# Shaping a nanobody for an Actinoplanes protein

The target is the mycothiol-dependent maleylpyruvate isomerase metal-binding domain-containing protein from Actinoplanes, or possibly one domain of it.

Target sequence: MLREIDEATARLFDSLERLTDEDMRQPTLLPGWTRGHLITHLARGCGALTNLIHGLPPYVSQEVRNADIEAGAGRGAAELLADLTAANAVLRDAMAAAFDEESAGRWTAGDAFTADQAPVRRLSEVELHHVDLAVGYTANGWPAYYAGLELFEPLATWRQERLVGGGSAG

Starting nanobody, numbered sequentially along its chain: QVQLQESGGGLVQAGGSLRLSCAASGSISSFDVLGWYRQAPGKQRELVAVIIAGFINYADSVKGRFTISRDNAKNTVYLQMDSLRPEDTAVYYCNADNWEYPGSEYWGQGTQVTVSS

Computed backbone of the complex, before any changes:
């Protein structure tokens, strides 16, 4: 699992490193979100999953989450990438300390998010949102490991939506 | 689109109990956030209880009295309200959202809870 997250993250950064400040203002496949919004969300998601691993709520509230994303969305490419790089390193260390490759692969279709779901959730966030960034990466580029991974809800539904040509939330 | 419908509200004497239900027209397993909010006349809507990624949080004013739960098989969220007080009188709203998806927030139409002294 952790190797697959590392490889997916490297592919994501390969796409992001080519983007300019103007590119960060452009829309994604997610309605109402620019690439700045989505990259900020990915960075804050590292903190959310790190909190989950440590037995803490991922976010204080929906309102705080939305405000944090909006506050970060207007930043330039260098600042966005620095934020994501630093946040990803913190999460990567937390996952490496708490989980091994085999334990993360034992996920079942679940009804609620738990701390031991963090690696599967991170892999899914990276691969799903890489598609959503609209940078030429599509579901056809997903490795067989991720494409065939057994997912709990809502991750299974979100993956399926992108396979059938993507869709709006809801 | 998902629709949320609350039920179980009504008039109850102080110290009584009510169980609110929020039925979804689609799968609630697709949401990271499931919650209950309330709004008294002339007041701002306030959080009552929420499940965020499996973590449950309550407003301080309801801790120990209210219990939020979910049943994914029935696509239903519940709010068990015990030891009700007149200040719990409000319209109660069900809320569902995905913190990973913009614009995925849904609200019910609300159910009235009135607690008489």
């Amino acid at each position: 699992m952790l190797r697959e997250i590392d490889e997916a993250t490297a592919r994501l950064f390969d796409s992001l490193e080519r983007l300019t400040d103007e590119d960060m203002r452009q829309p994604t496949l997610l309605p109402g979100w620019t690439r700045g919004h989505l990259i900020t969300h990915l960075a804050r998601g590292c903190g959310a999953l790190t909190n989950l691993i440590h037995g803490l709520p991922p976010y204080v509230s929906q309102e705080v989450r939305n405000a944090d994303i909006e506050a970060g969305a207007g930043r330039g490419a260098a600042e966005l990438l620095a934020d994501l790089t630093a946040a990803n390193a913190v999460l990567r260390d937390a996952m490496a300390a708490a989980f091994d490759e085999e334990s993360a692969g034992r996920w079942t279709a679940g009804d609620a998010f738990t701390a031991d779901q963090a690696p599967v959730r991170r892999l899914s966030e990276v691969e799903l949102h890489h598609v959503d960034l609209a940078v030429g990466y599509t579901a056809n580029g997903w490795p067989a490991y991720y494409a065939g991974l057994e997912l709990f809800e809502p991750l299974a539904t979100w993956r399926q939506e992108r396979l059938v040509g993507g869709g709006s939330a809801g | 689109q998902v629709q949320l419908q609350e039920s179980g509200g009504g008039l109850v004497q102080a110290g009584g109990s009510l169980r609110l239900s929020c039925a979804a027209s689609g799968s609630i397993s697709s949401f990271d956030v499931l919650g209950w909010y309330r709004q008294a006349p002339g007041k701002q809507r306030e959080l009552v209880a929420v499940i965020i990624a499996g973590f449950i949080n309550y407003a301080d004013s309801v801790k120990g009295r209210f219990t939020i739960s979910r049943d994914n098989a029935k696509n239903t969220v519940y709010l068990q309200m015990d030891s009700l007080r007149p200040e719990d009188t409000a319209v109660y709203y069900c809320n569902a959202d995905n913190w990973e998806y913009p614009g995925s927030e849904y609200w019910g139409q609300g159910t009235q809870v009135t607690v008489s002294s």

Every structure and effect here comes from computer prediction, not from measurement.

## Step 1: E100V + Y101R

In the binder's CDR3, E100 forms a salt bridge with target R121, while Y101 packs on target L30 and W158 and hydrogen-bonds to R162. Following E100V + Y101R, how does binding compare with the starting design, our template?

Result: It is predicted to be worse, so the template stays. No reliable pose emerges. Losing the acid may matter, but either mutation could be responsible.

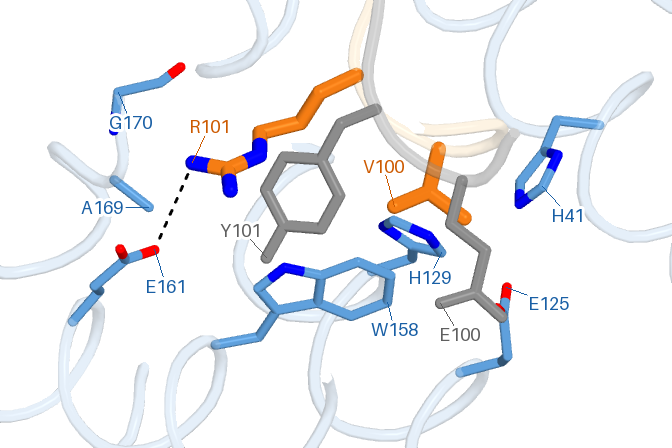
E100V + Y101R near target H41, E125, H129 and W158, with old side chains gray, new ones orange and target residues blue. These views use one predicted model apiece and draw its polar contacts as dashes; the description keeps to bonds found in a majority of the models.

## Step 2: E100R + Y106P

Binder E100 pairs with target R121 but also lies near the like-charged E125. Y106, also in CDR3, has no steady contact. Is E100R + Y106P positive, negative or null for affinity?

Result: Strongly negative, by prediction, and the template stands. The pose is uncertain. Arginine may be repelled by target R121, or proline may distort the loop.

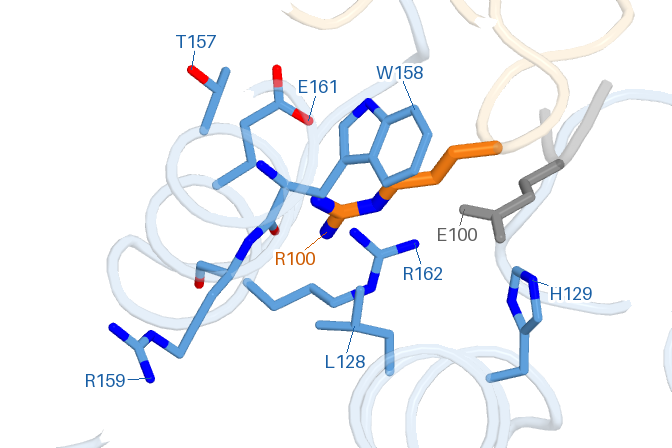
E100R, laid onto the template's pose, near target H129, W158, E161 and R162.

## Step 3: G54P + Y101R

Binder G54, in CDR2, only grazes target A112 and F113, while Y101 contacts target L30, W158 and R162. Would G54P + Y101R give us a better binder?

Result: Yes, a better one is predicted, and it becomes the template. P54 packs on target Q117 and F152, and its neighbour A53 gains a backbone hydrogen bond to target R121. R101 keeps only L30. Proline plausibly stiffens CDR2 and adds nonpolar surface, though this step cannot separate the two mutations.

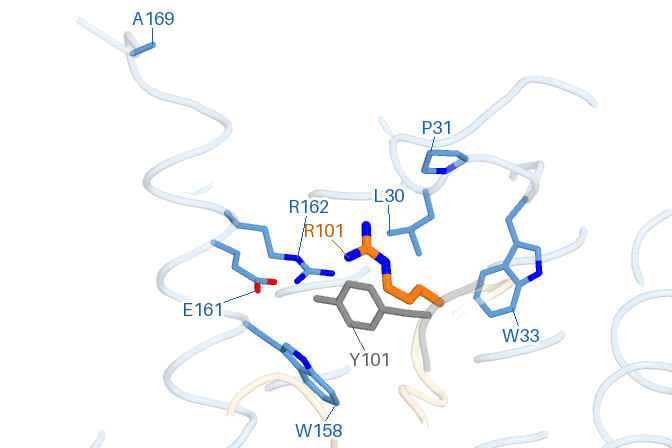
Y101R near target L30, W158, E161 and R162.

## Step 4: S29N

Binder S29, in CDR1, now barely reaches target E153, P154 and T157. Is binding with S29N stronger or weaker?

Result: Stronger in the model, so N29 joins the template. It packs on target E153 and T157, hydrogen-bonds to T157, and takes over a backbone hydrogen bond to W158 from binder S30. The longer amide probably spans a gap that serine leaves open.

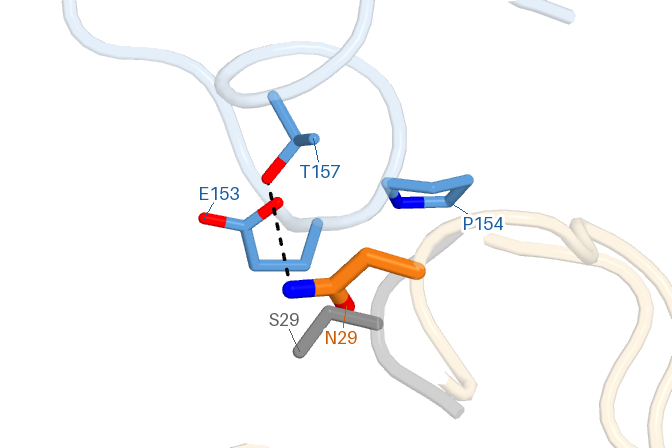
S29N beside target E153, P154 and T157.

## Step 5: P102F + E105A

In CDR3, binder P102 rests on target G32 and W33, and E105 brushes target Q62. How does P102F + E105A look for binding?

Result: Poor; predicted binding deteriorates, and neither mutation is kept. F102 touches only W33, A105 still brushes Q62, and binder N29 loses its hydrogen bonds. Compact proline may fit this target loop better, although E105A could also contribute.

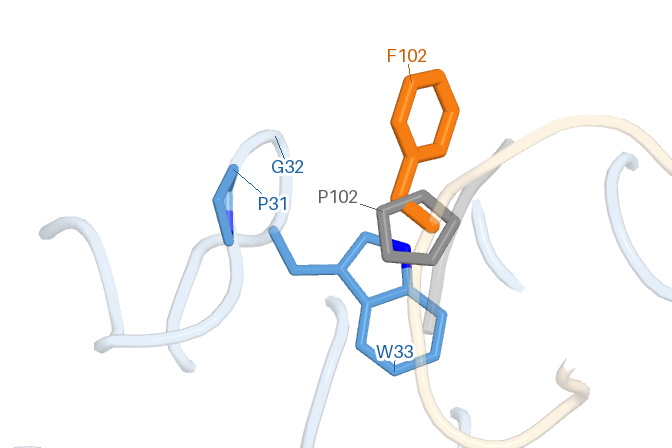
P102F beside target P31, G32 and W33.

## Step 6: S30N + D32G

In CDR1, binder S30 grazes target W158, while D32 forms a salt bridge with target R121 and packs on P154 and W158. How does S30N + D32G compare with the template?

Result: It is expected to bind worse and is set aside. N30 gains a backbone hydrogen bond to target W158 as N29 loses its own, and G32 hardly touches anything. New contacts from binder D97 and W99 apparently fail to cover the losses.

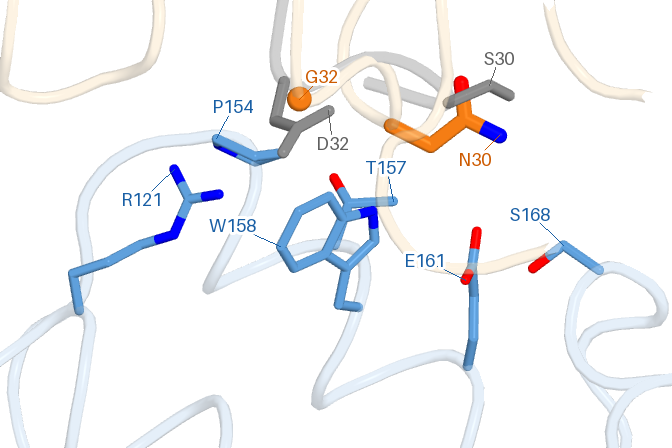
S30N + D32G near target R121, P154, T157 and W158.

## Step 7: S30R + N57Y + P102V

Binder S30 grazes target W158, N57 in CDR2 packs on target W107, and P102 sits on G32 and W33. How would you rate S30R + N57Y + P102V for affinity?

Result: Negative, the prediction says, leaving the template unchanged. R30 forms a salt bridge with target E161 and Y57 packs on L56 and P57, but V102 loses G32 and binder N29 lets go of T157. An added salt bridge need not improve the whole interface.

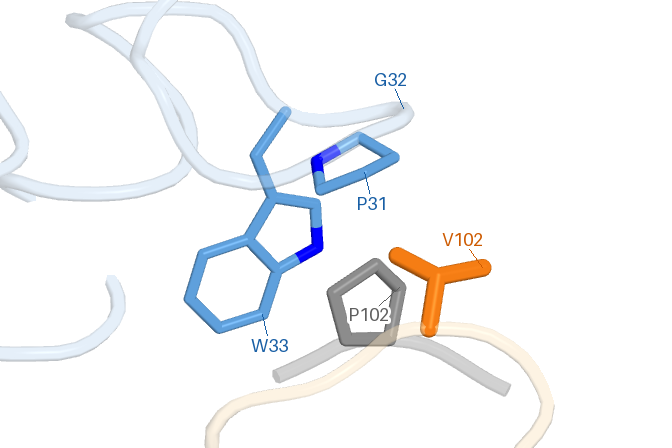
P102V beside target P31, G32 and W33.

## Step 8: S30N + D32G + E100D

Binder S30 grazes target W158. D32 and E100 both pair with target R121, and E100 now also hydrogen-bonds to H41 and H129. Would ordering S30N + D32G + E100D get us a better binder?

Result: No, an equivalent one by prediction, so the template stays. N30 packs on target T157, G32 barely makes contact, and D100 pairs with target R162 instead, near the like-charged E161. The shorter acid seems to offset the cost seen in step 6, perhaps through that new pairing.

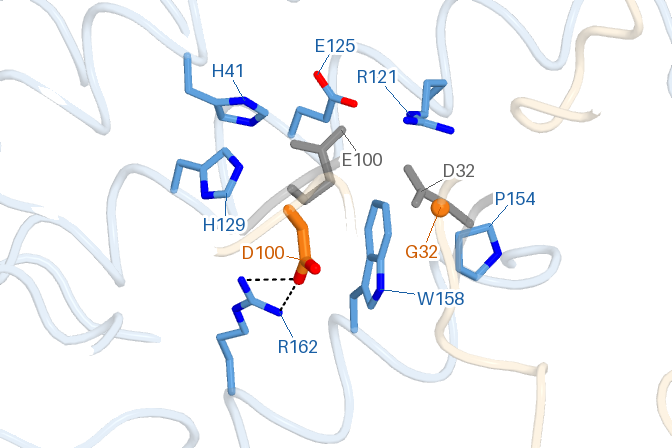
E100D and D32G near target H41, R121, W158 and R162.

## Step 9: S30N + N98H

Binder S30 lightly touches target W158, and N98, in CDR3, packs against the same tryptophan. Does S30N + N98H bind more strongly or more weakly?

Result: More weakly, as modelled, and the pair is dropped. N30 engages target T157 and W158 while N29 loses both. H98 leaves W158 and only brushes target R65, suggesting that its ring fits poorly in these surroundings.

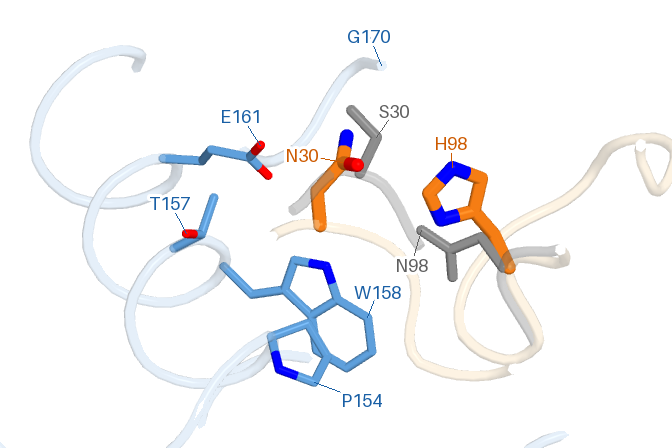
S30N + N98H near target T157, W158 and E161.

## Step 10: N98H

The template's N98 packs on target W158. How does N98H look by itself?

Result: Poor, with weaker binding predicted, so N98 stays. H98 again gives up target W158, and binder N29 loses its hydrogen bonds. In this template, histidine alone is enough to lower predicted binding, possibly by unsettling the contacts around W158.

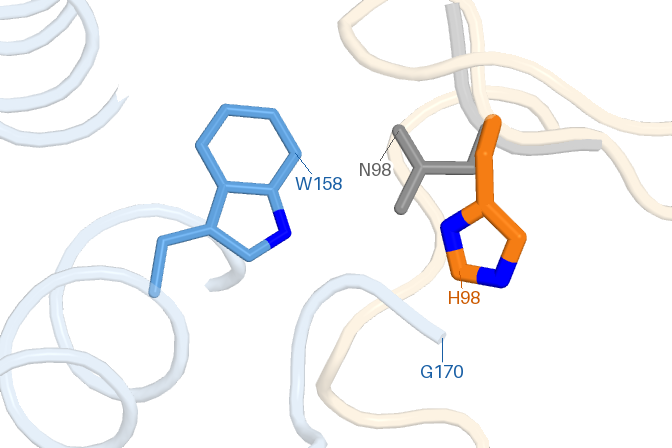
N98H near target W158 and G170.

## Step 11: I52L + P54V + P102N

In CDR2, binder I52 packs on target L52, P58 and W107, and P54 on target F113, Q117, R121 and F152. P102 rests on target G32 and W33. Following I52L + P54V + P102N, how does the binder compare?

Result: Its predicted binding is far worse, and the template holds. There is no trustworthy pose to inspect. Removing two prolines may loosen both loops, but no single mutation can be blamed.

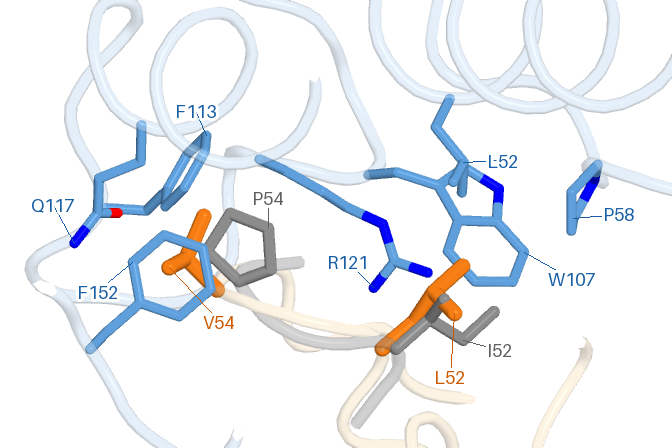
I52L and P54V, laid onto the template's pose, near target L52, P58, F113 and F152.

## Step 12: N29R + I52F + P102K

Binder N29 hydrogen-bonds to target T157 and W158, I52 packs on target L52, P58 and W107, and P102 on G32 and W33. Is N29R + I52F + P102K positive, negative or null?

Result: Negative in the prediction, and nothing carries forward. R29 and K102 form salt bridges with target E153 and E70, respectively, and F52 reaches R121. However, position 29's hydrogen bonds vanish, and binder P54 and F55 lose some packing. The bulkier F52 may crowd CDR2.

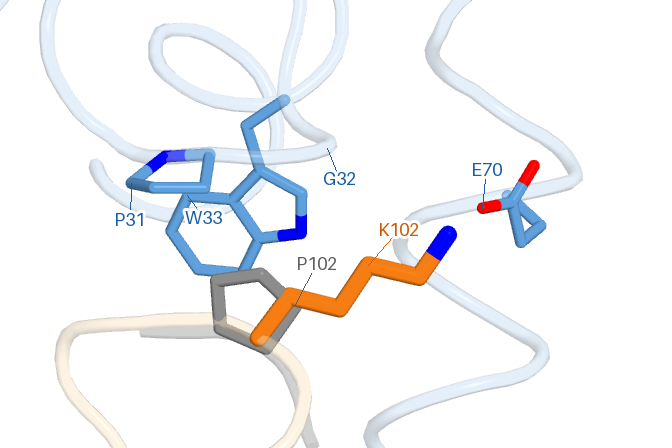
P102K near target G32, W33 and E70.

## Step 13: S30N + D32G + N98H

Binder S30, D32 and N98 all touch target W158, S30 only faintly, and D32 also pairs with target R121. Would S30N + D32G + N98H give us a better binder?

Result: Yes, it is predicted to bind better, and all three enter the template. N30 packs on target T157, hydrogen-bonds to E161 and makes a backbone hydrogen bond to W158. G32 and H98 barely touch the target, and N29 loses its hydrogen bonds. Binder W99 gains packing on target H41 and A48, and framework R70 bonds to the backbone of target E153.

Steps 6, 9 and 10 test subsets of these mutations, each predicted worse, so the effects depend on one another. Perhaps removing the side chain at 32 makes room for CDR3 to settle with histidine present.

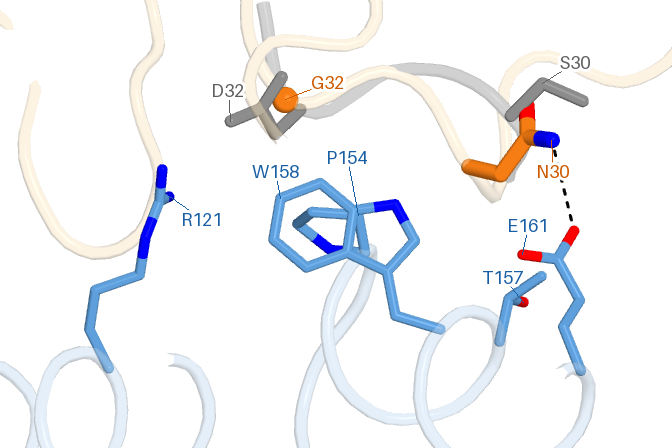
D32G and S30N near target R121, T157, W158 and E161.

## Step 14: I56Q

Binder I56, in CDR2, packs on target F113. With I56Q, is binding stronger or weaker?

Result: Neither; it is computed to be about equal, so I56 remains. Q56 makes no steady contact, binder N57 gains a hydrogen bond to the backbone of target L56, and R70 loses its bond. The packing from position 56 seems dispensable.

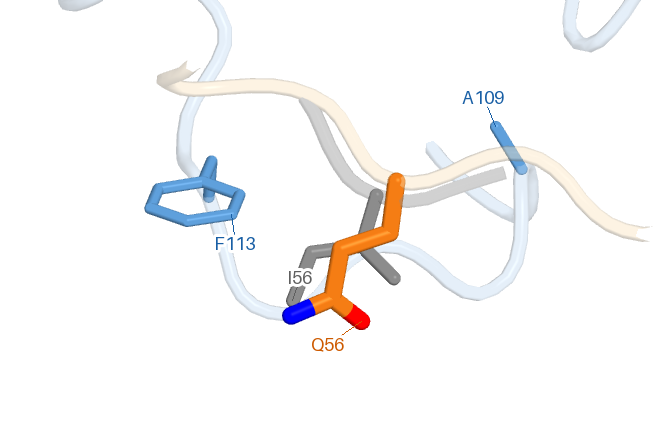
I56Q near target A109 and F113.

## Step 15: G32H + I52Y + F55G

Binder G32 skims target R121, P154 and W158. I52 packs on target L52 and P58, and F55 on target L52, I53 and A118. How does G32H + I52Y + F55G look?

Result: Very poor; predicted binding falls sharply, and the template is retained. No dependable pose is found. Removing the ring at 55 probably empties a hydrophobic contact, while the two larger residues may add crowding.

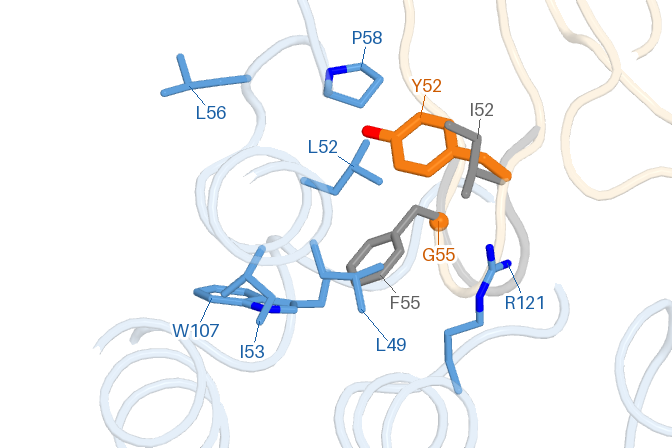
I52Y and F55G, laid onto the template's pose, near target L49, L52, I53 and P58.

## What the predictions favor

The best design comes from step 13 and carries S29N + S30N + D32G + G54P + N98H + Y101R. Its interface is confidently modelled, and it is predicted to bind far better than the start.

Final sequence: QVQLQESGGGLVQAGGSLRLSCAASGSINNFGVLGWYRQAPGKQRELVAVIIAPFINYADSVKGRFTISRDNAKNTVYLQMDSLRPEDTAVYYCNADHWERPGSEYWGQGTQVTVSS

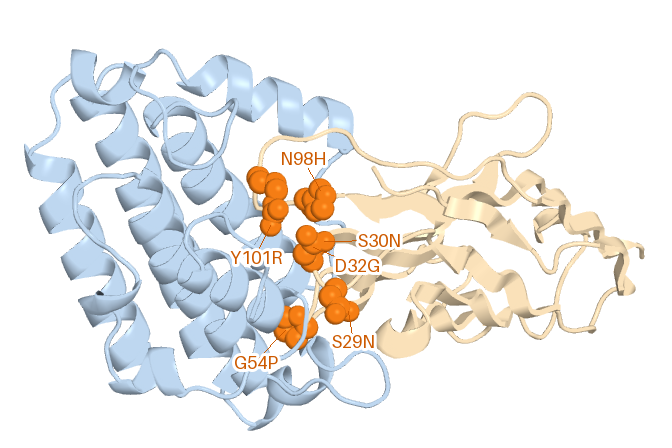
The final complex, with the target pale blue, the binder pale orange and side chains that differ from the start as orange spheres.

In CDR1, the predictions favor asparagines at 29 and 30, facing target E153, T157, W158 and E161. G32 and H98 are favored as a set with N30, so avoid adopting them piecemeal.

In CDR2, they favor nonpolar packing: I52 and F55 against target L52 and its neighbours, and P54 against target F113, Q117 and F152. Position 56 tolerates glutamine.

In CDR3, binder W99, never varied, makes the broadest contact, including target H41, Y59, E125 and W158, while D97 pairs with target R65. An acid at 100 and arginine at 101 complement target R162 and E161, and P102 fits target G32 and W33.

Avoid removing the acid at 100 or replacing I52, P54, F55 or P102, and do not count on extra salt bridges to compensate. Those warnings rest on combined mutations, so they apply less certainly to any one position.